A lone tyrosine stands out among the arginines and other polar side chains at this site on the target, a GGDEF domain-containing protein from Stomatobaculum. An 85-residue minibinder was mutated against it, and each design was compared with the parent, meaning the best design up to that point. All structures and outcomes here were computed by structure prediction, and binding was never measured.

Target sequence: MRRAAHADAFLKVKNRNAMEAHRRALMKRNAPRSVGVVYLDLNGLKQTNDRYGHKAGDRLLQRAVNFFAAYFPREHIYRAGGDEFVILESGLQEASFSARVRNLRKALKAHTAPQAAMGAAWRAREGLIQEALDEADAEMYRDKNGAGRFRGTKKQKQI

Starting binder: MKFELSDVSPEELIEELEEIAKEDPELKEDAEELIEYLKEPLELYKSGKMTEEDFIFYFIQSGDEEGFNKVVDEVFKRLKKKKSQ

Folding the sequences together gives this model.
Amino acid sequence: MRRAAHADAFLKVKNRNAMEAHRRALMKRNAPRSVGVVYLDLNGLKQTNDRYGHKAGDRLLQRAVNFFAAYFPREHIYRAGGDEFVILESGLQEASFSARVRNLRKALKAHTAPQAAMGAAWRAREGLIQEALDEADAEMYRDKNGAGRFRGTKKQKQI
Amino acid sequence: MKFELSDVSPEELIEELEEIAKEDPELKEDAEELIEYLKEPLELYKSGKMTEEDFIFYFIQSGDEEGFNKVVDEVFKRLKKKKSQ
């Protein structure tokens, strides 16, 4: 019948198709229930694969997913792309969601953490999921391209 | 390519980086900056608070995400050459 996706079982996260189906269902239902979104972009996966082989890239993915799963249930984590992950939380109060986001954001600064850019957003109604996705994506993009990068602040030469 | 990440240690990575800082005028500044960037992770590794694998991935990701890719590439180039001898 349907073949089990062994790579999905190995990472134990949902894929992009599952994420899109969930997003559409939430938009259609539009229940008065909150939705929280965390967008994550894992650093260096393509370069790791290209320079050090797919086994190293797989190990980097495993490290990242195991790390995220300490802060959000693994069944709420979606692999949206090769190096992109989305976490979708339903029904968390804004303060509870924000506390988990703060904990993950702090943890990602640790040297034992995978290097990843992060953004997050919360909405009071699940039909607003696309707005939350867009805001989380924009925040992740800012994180990826600026604040906190060592060379971004120290590479400017004074001539 | 037969070169695997399991074939390198944090100590080897740092040793090569220090050699580049002494020997390569083109990469000296980048090597010195990376040494400074790695100072705290290296201390965590030496104290047992960071695993060998955690340090190696931290080093690798700094190449692309923090602008050190030329010097990181040179480190692995040198190590690959030494280990093939």

## Design 1: E53→L

E53→L, in binder helix 3, decreased predicted affinity. The glutamate had lain against target R59 and formed a salt bridge with it, whereas the leucine variant could not be placed reliably on the target. Losing the charge pair was the likely cause.

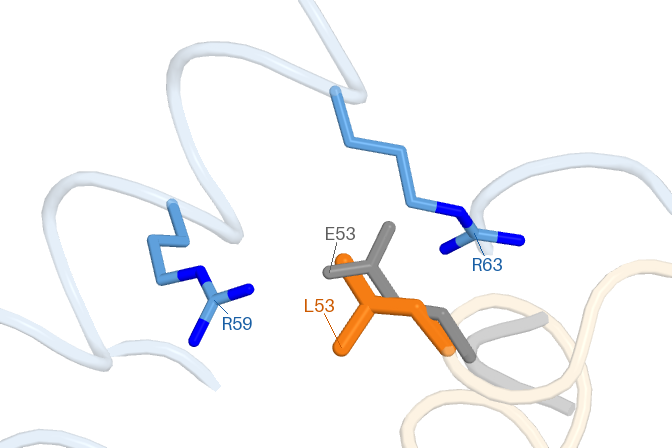
E53→L beside target R59 and R63, with the old side chain in gray, the new one in orange and target residues in blue. These views use one predicted model apiece and draw its polar contacts as dashes; a bond that most other predictions lack is treated as absent in the text.

## Design 2: F57→T and D64→E

Together, F57→T and D64→E in helix 3 came out far behind in the prediction. Binder F57 had rested on target R59, L60 and R63, while D64 hydrogen-bonded to target Q47. No dependable binding mode remained. Threonine probably covered too little of that surface, although the longer acid at 64 may also have contributed.

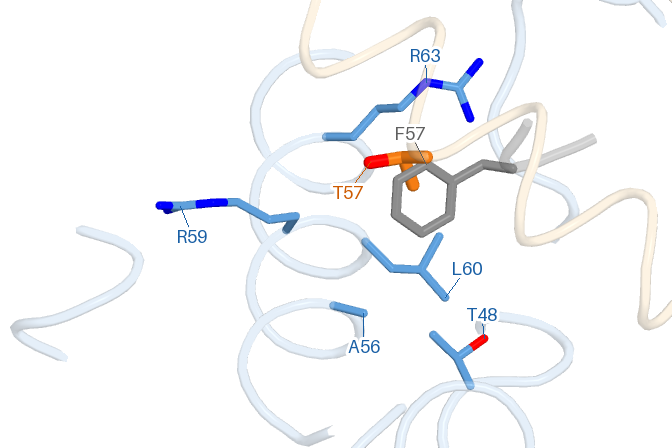
F57→T among target T48, A56, R59, L60 and R63.

## Design 3: E53→A and E66→G

Pairing E53→A with E66→G was predicted to be severely damaging. These helix 3 mutations removed the side chains that salt-bridged target R59 and hydrogen-bonded to the backbone of target F150, and the binder's placement became uncertain. Glycine can also loosen a helix, but the effects could not be separated.

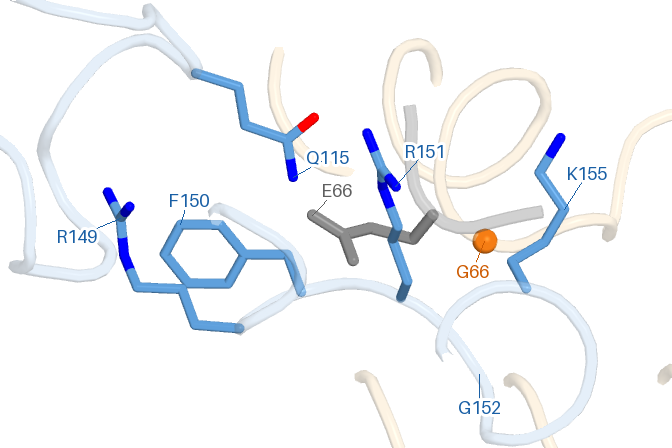
E66→G near target R149, F150 and R151.

## Design 4: G67→D

The loop mutation G67→D was predicted to be tolerated, with no real gain, and was not kept. Glycine had only grazed target R151, and aspartate only grazed target K155. The added charge apparently found no firm partner.

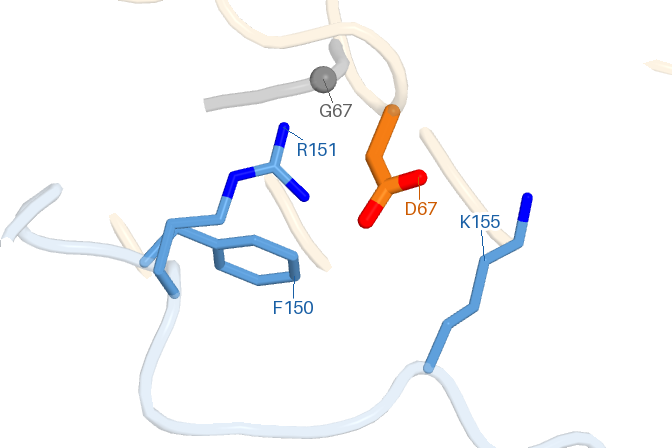
G67→D with target F150, R151 and K155.

## Design 5: F57→Y

Predicted affinity increased with F57→Y, and this design became the parent. Tyrosine preserved the ring's packing against target R59, L60 and R63 and added a hydrogen bond to the backbone of target A56. Its hydroxyl plausibly supplied a polar anchor without sacrificing nonpolar contact.

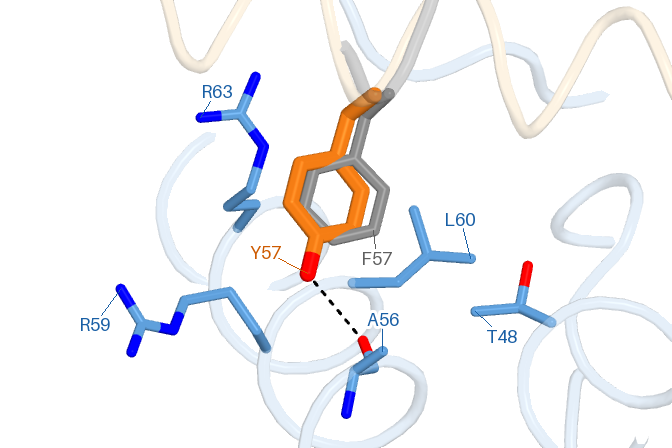
F57→Y among target A56, R59, L60 and R63.

## Design 6: E4→I

E4→I, in the binder's N-terminal loop, left predicted affinity about unchanged and was set aside. A salt bridge to target K55 disappeared and isoleucine found no lasting partner, while binder F68 gained contact with target R151. Either the bridge was worth little, as is common for exposed ones, or the new packing offset its loss.

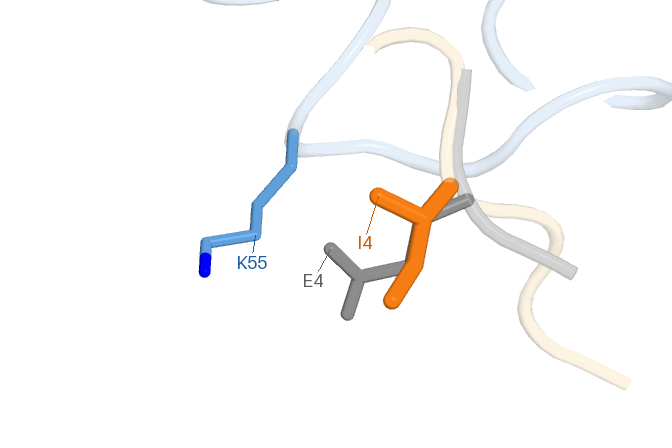
E4→I next to target K55.

## Design 7: Y37→F

With Y37→F in helix 2, the design drew level with the parent in silico and was not adopted. The ring traded contact with target K154 for target R149 and F150, and binder D64 came against target N43. The hydroxyl seemed dispensable in this parent.

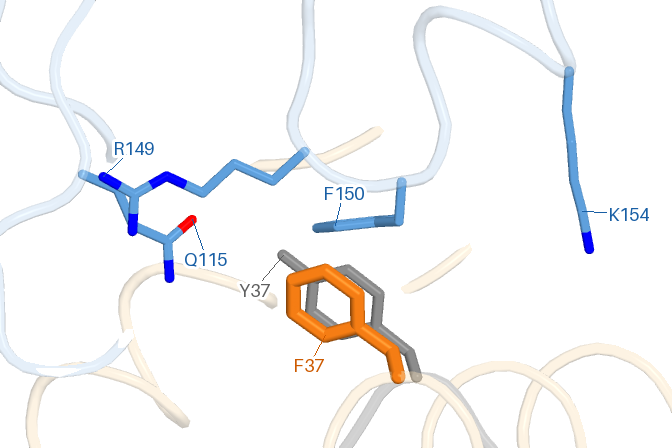
Y37→F with target Q115, R149, F150 and K154.

## Design 8: E53→K and Y58→L

The helix 3 pair E53→K and Y58→L underperformed badly in silico. In the parent, E53 bridged both target R59 and R63, while Y58 packed against target H111 and Q115 and hydrogen-bonded to each, using its backbone for Q115. The variant gave no trustworthy complex. Lysine would be expected to repel the arginines, and leucine lacks tyrosine's ring and hydroxyl, so either could have been responsible.

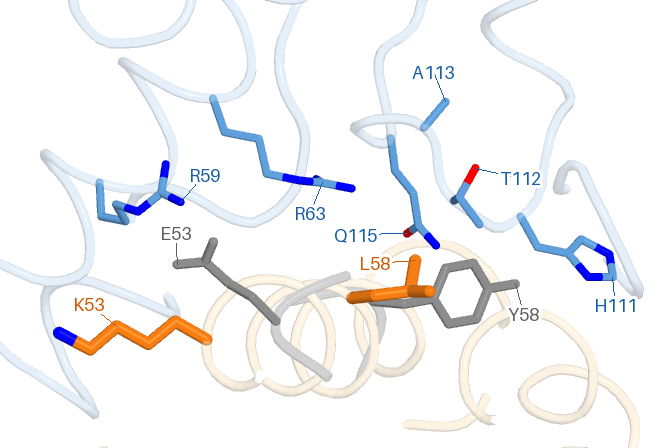
Y58→L and E53→K with target R59, R63, H111 and Q115.

## Design 9: Y57→L

Y57→L came out behind in the prediction. Leucine still touched target R59, L60 and R63 but lacked the hydrogen bond to target A56. Elsewhere, binder L44 and M50 lost target H111 and binder E53 lost its packing against target R63, despite new contacts from binder D54 and F68. Hydrophobic contact alone seemed a poor substitute for tyrosine's reach and hydroxyl.

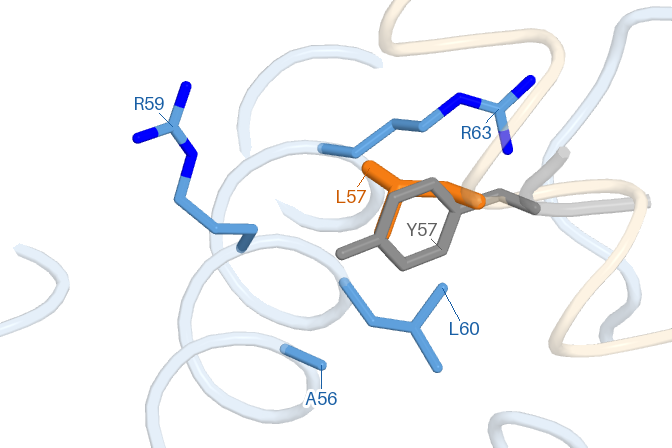
Y57→L among target A56, R59, L60 and R63.

## Design 10: I60→V

I60→V in helix 3 was predicted to be advantageous and was carried forward. Isoleucine had leaned on target Y52, the site's tyrosine, and valine touched both that ring and target T48. Being one carbon smaller may have let it settle more snugly against the target helix.

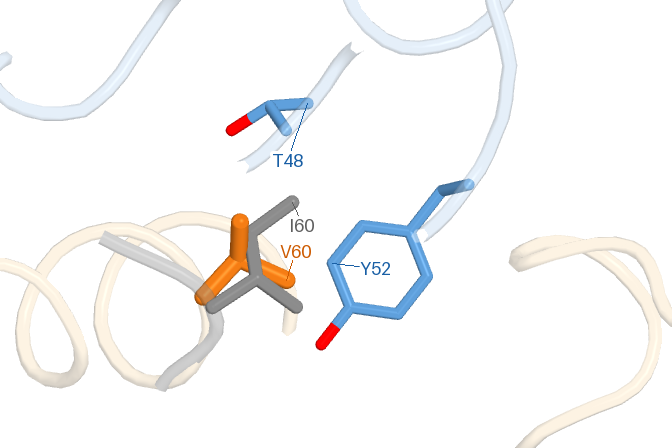
I60→V against target T48 and Y52.

## Design 11: N69→K

Predicted affinity decreased with N69→K in helix 4. Asparagine had hydrogen-bonded to target Q47, which lysine merely brushed. The binder also shifted, and its E53 lost packing against target R63. A short, neutral amide appeared to suit the target glutamine better than a long cation did.

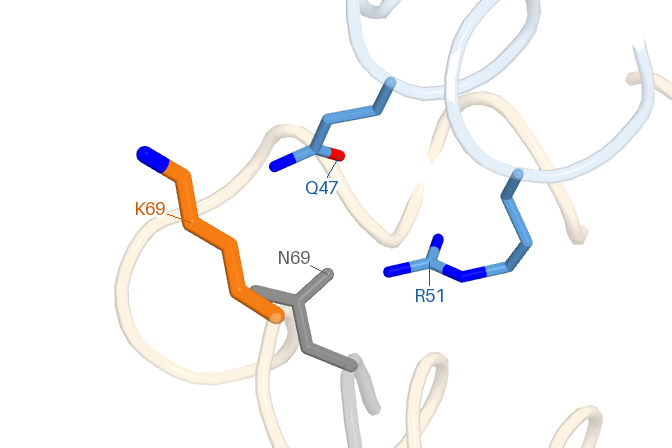
N69→K near target Q47 and R51.

## Design 12: E53→W, D64→Q and G67→E

Combining E53→W, D64→Q and G67→E put the design far behind in the prediction. In the parent, E53 paired with target R59 and R63, D64 touched target G44 and made a backbone hydrogen bond to target Q47, and G67 scarcely reached target K155. The variant had no reliable docking arrangement. Losing the acid at 53 was a likely contributor, given design 1, though no mutation was isolated here.

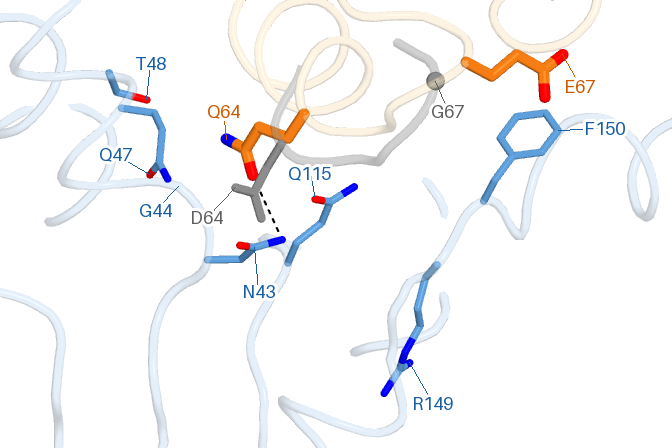
D64→Q and G67→E near target N43, G44, Q47 and R149.

## Design 13: E40→M, M50→A and E65→G

The design carrying E40→M, M50→A and E65→G outperformed the parent in silico and replaced it. In helix 2, methionine kept the glutamate's contact with target H111. Alanine at loop position 50 retained target T112 but gave up H111, and glycine at 65, in helix 3, lost contact with target R151. Binder L44 moved from target H111 to T112, which binder Y58 also reached. Repacking around this target loop may have helped, but the contacts did not single out a cause.

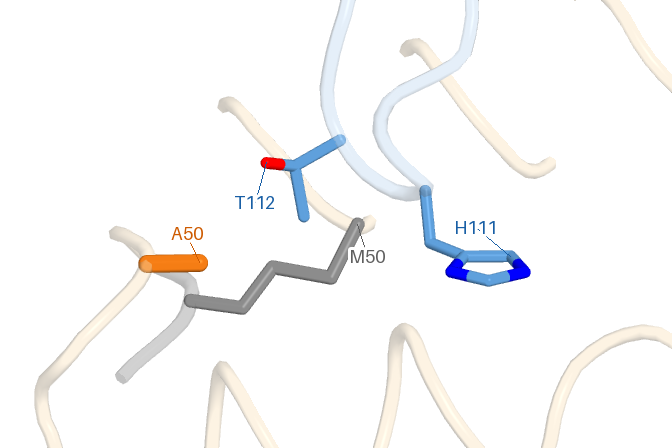
M50→A beside target H111 and T112.

## Design 14: L13→K

L13→K in helix 1 sharply decreased predicted affinity. The leucine had made no persistent contact with the target, yet the variant could not be docked with confidence. The contacts did not explain this, and an indirect effect on the binder's own helix packing was one possibility.

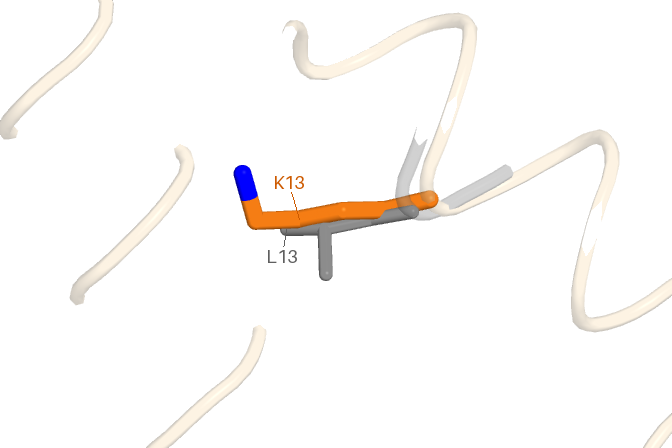
L13→K overlaid on the parent's pose, with no target residue near enough to be drawn.

## Design 15: E53→M

E53→M underperformed in silico. Glutamate had packed against and salt-bridged target R59 and R63, whereas methionine made only glancing contact with R63. A flexible side chain of similar length apparently could not stand in for the negative charge.

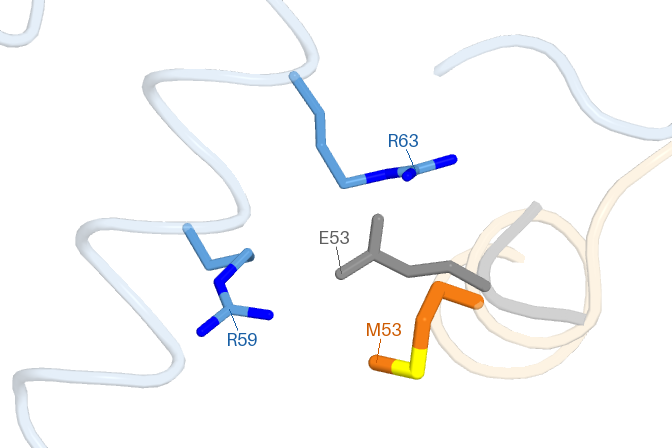
E53→M beside target R59 and R63.

## Design 16: L13→K and K80→E

L13→K together with K80→E in helix 4 came out ahead in the prediction, and both were kept. Neither position had held a steady target contact before. Now K13 just brushed target Y52, while E80 still had no target partner. The binder shifted, bringing its K2 against target D50 and G53, with a hydrogen bond to the D50 backbone, while its Y58 left target T112.

Design 14 had the same parent, so K80→E made the difference when K13 was present. It may have eased charge repulsion within the binder, but it was never tested alone.

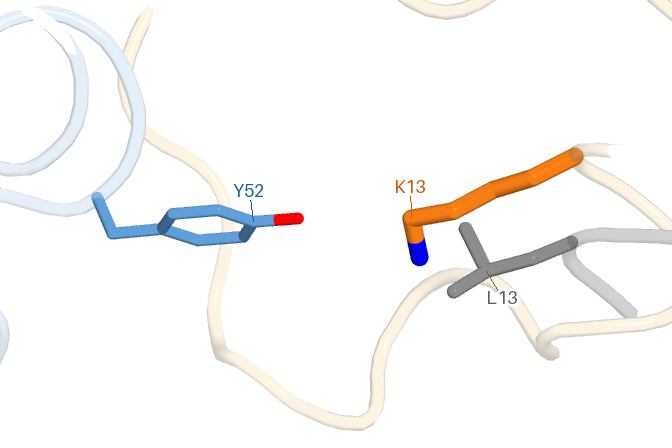
L13→K near target Y52.

## The resulting binder

Design 16 was the best overall, far ahead of the starting binder in the prediction and with a confidently modelled interface. It carried L13→K, E40→M, M50→A, F57→Y, I60→V, E65→G and K80→E.

Final sequence: MKFELSDVSPEEKIEELEEIAKEDPELKEDAEELIEYLKMPLELYKSGKATEEDFIYYFVQSGDGEGFNKVVDEVFKRLEKKKSQ

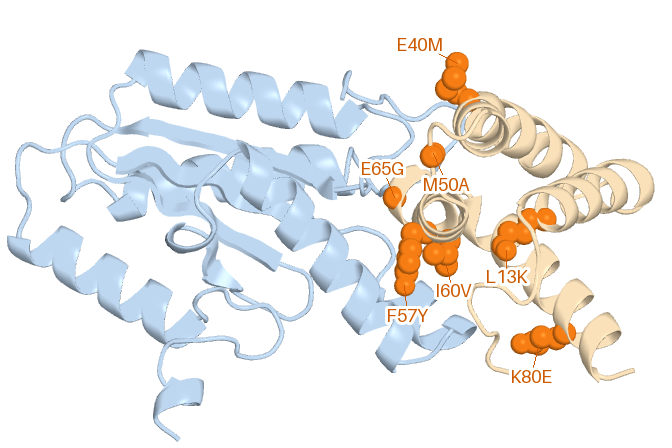
The whole final complex, with the target in pale blue, the binder in pale orange and side chains that differ from the start as orange spheres.

## What the target wanted

The predictions favored an interface built on binder helix 3. They preferred glutamate at 53 to pair with target R59 and R63, tyrosine at 57 to cover those arginines and target L60 while bonding to the target A56 backbone, and a compact valine at 60 against target T48 and Y52. Binder D54 added a salt bridge to target R63, and binder Y58, Q61 and D64 made hydrogen bonds around target N43, G44 and Q115, though none of these was varied alone.

On the flanks, the final model placed nonpolar side chains against target rings: binder F3, L5, I56 and F76 around target Y52, and binder M40, P41 and L44 around target H111. Binder positions 4, 37 and 67 tolerated the single mutations tried.

The predictions argued against removing the acid at binder position 53, replacing the ring at 57, exchanging asparagine for lysine at 69, or placing lysine at 13 without glutamate at 80.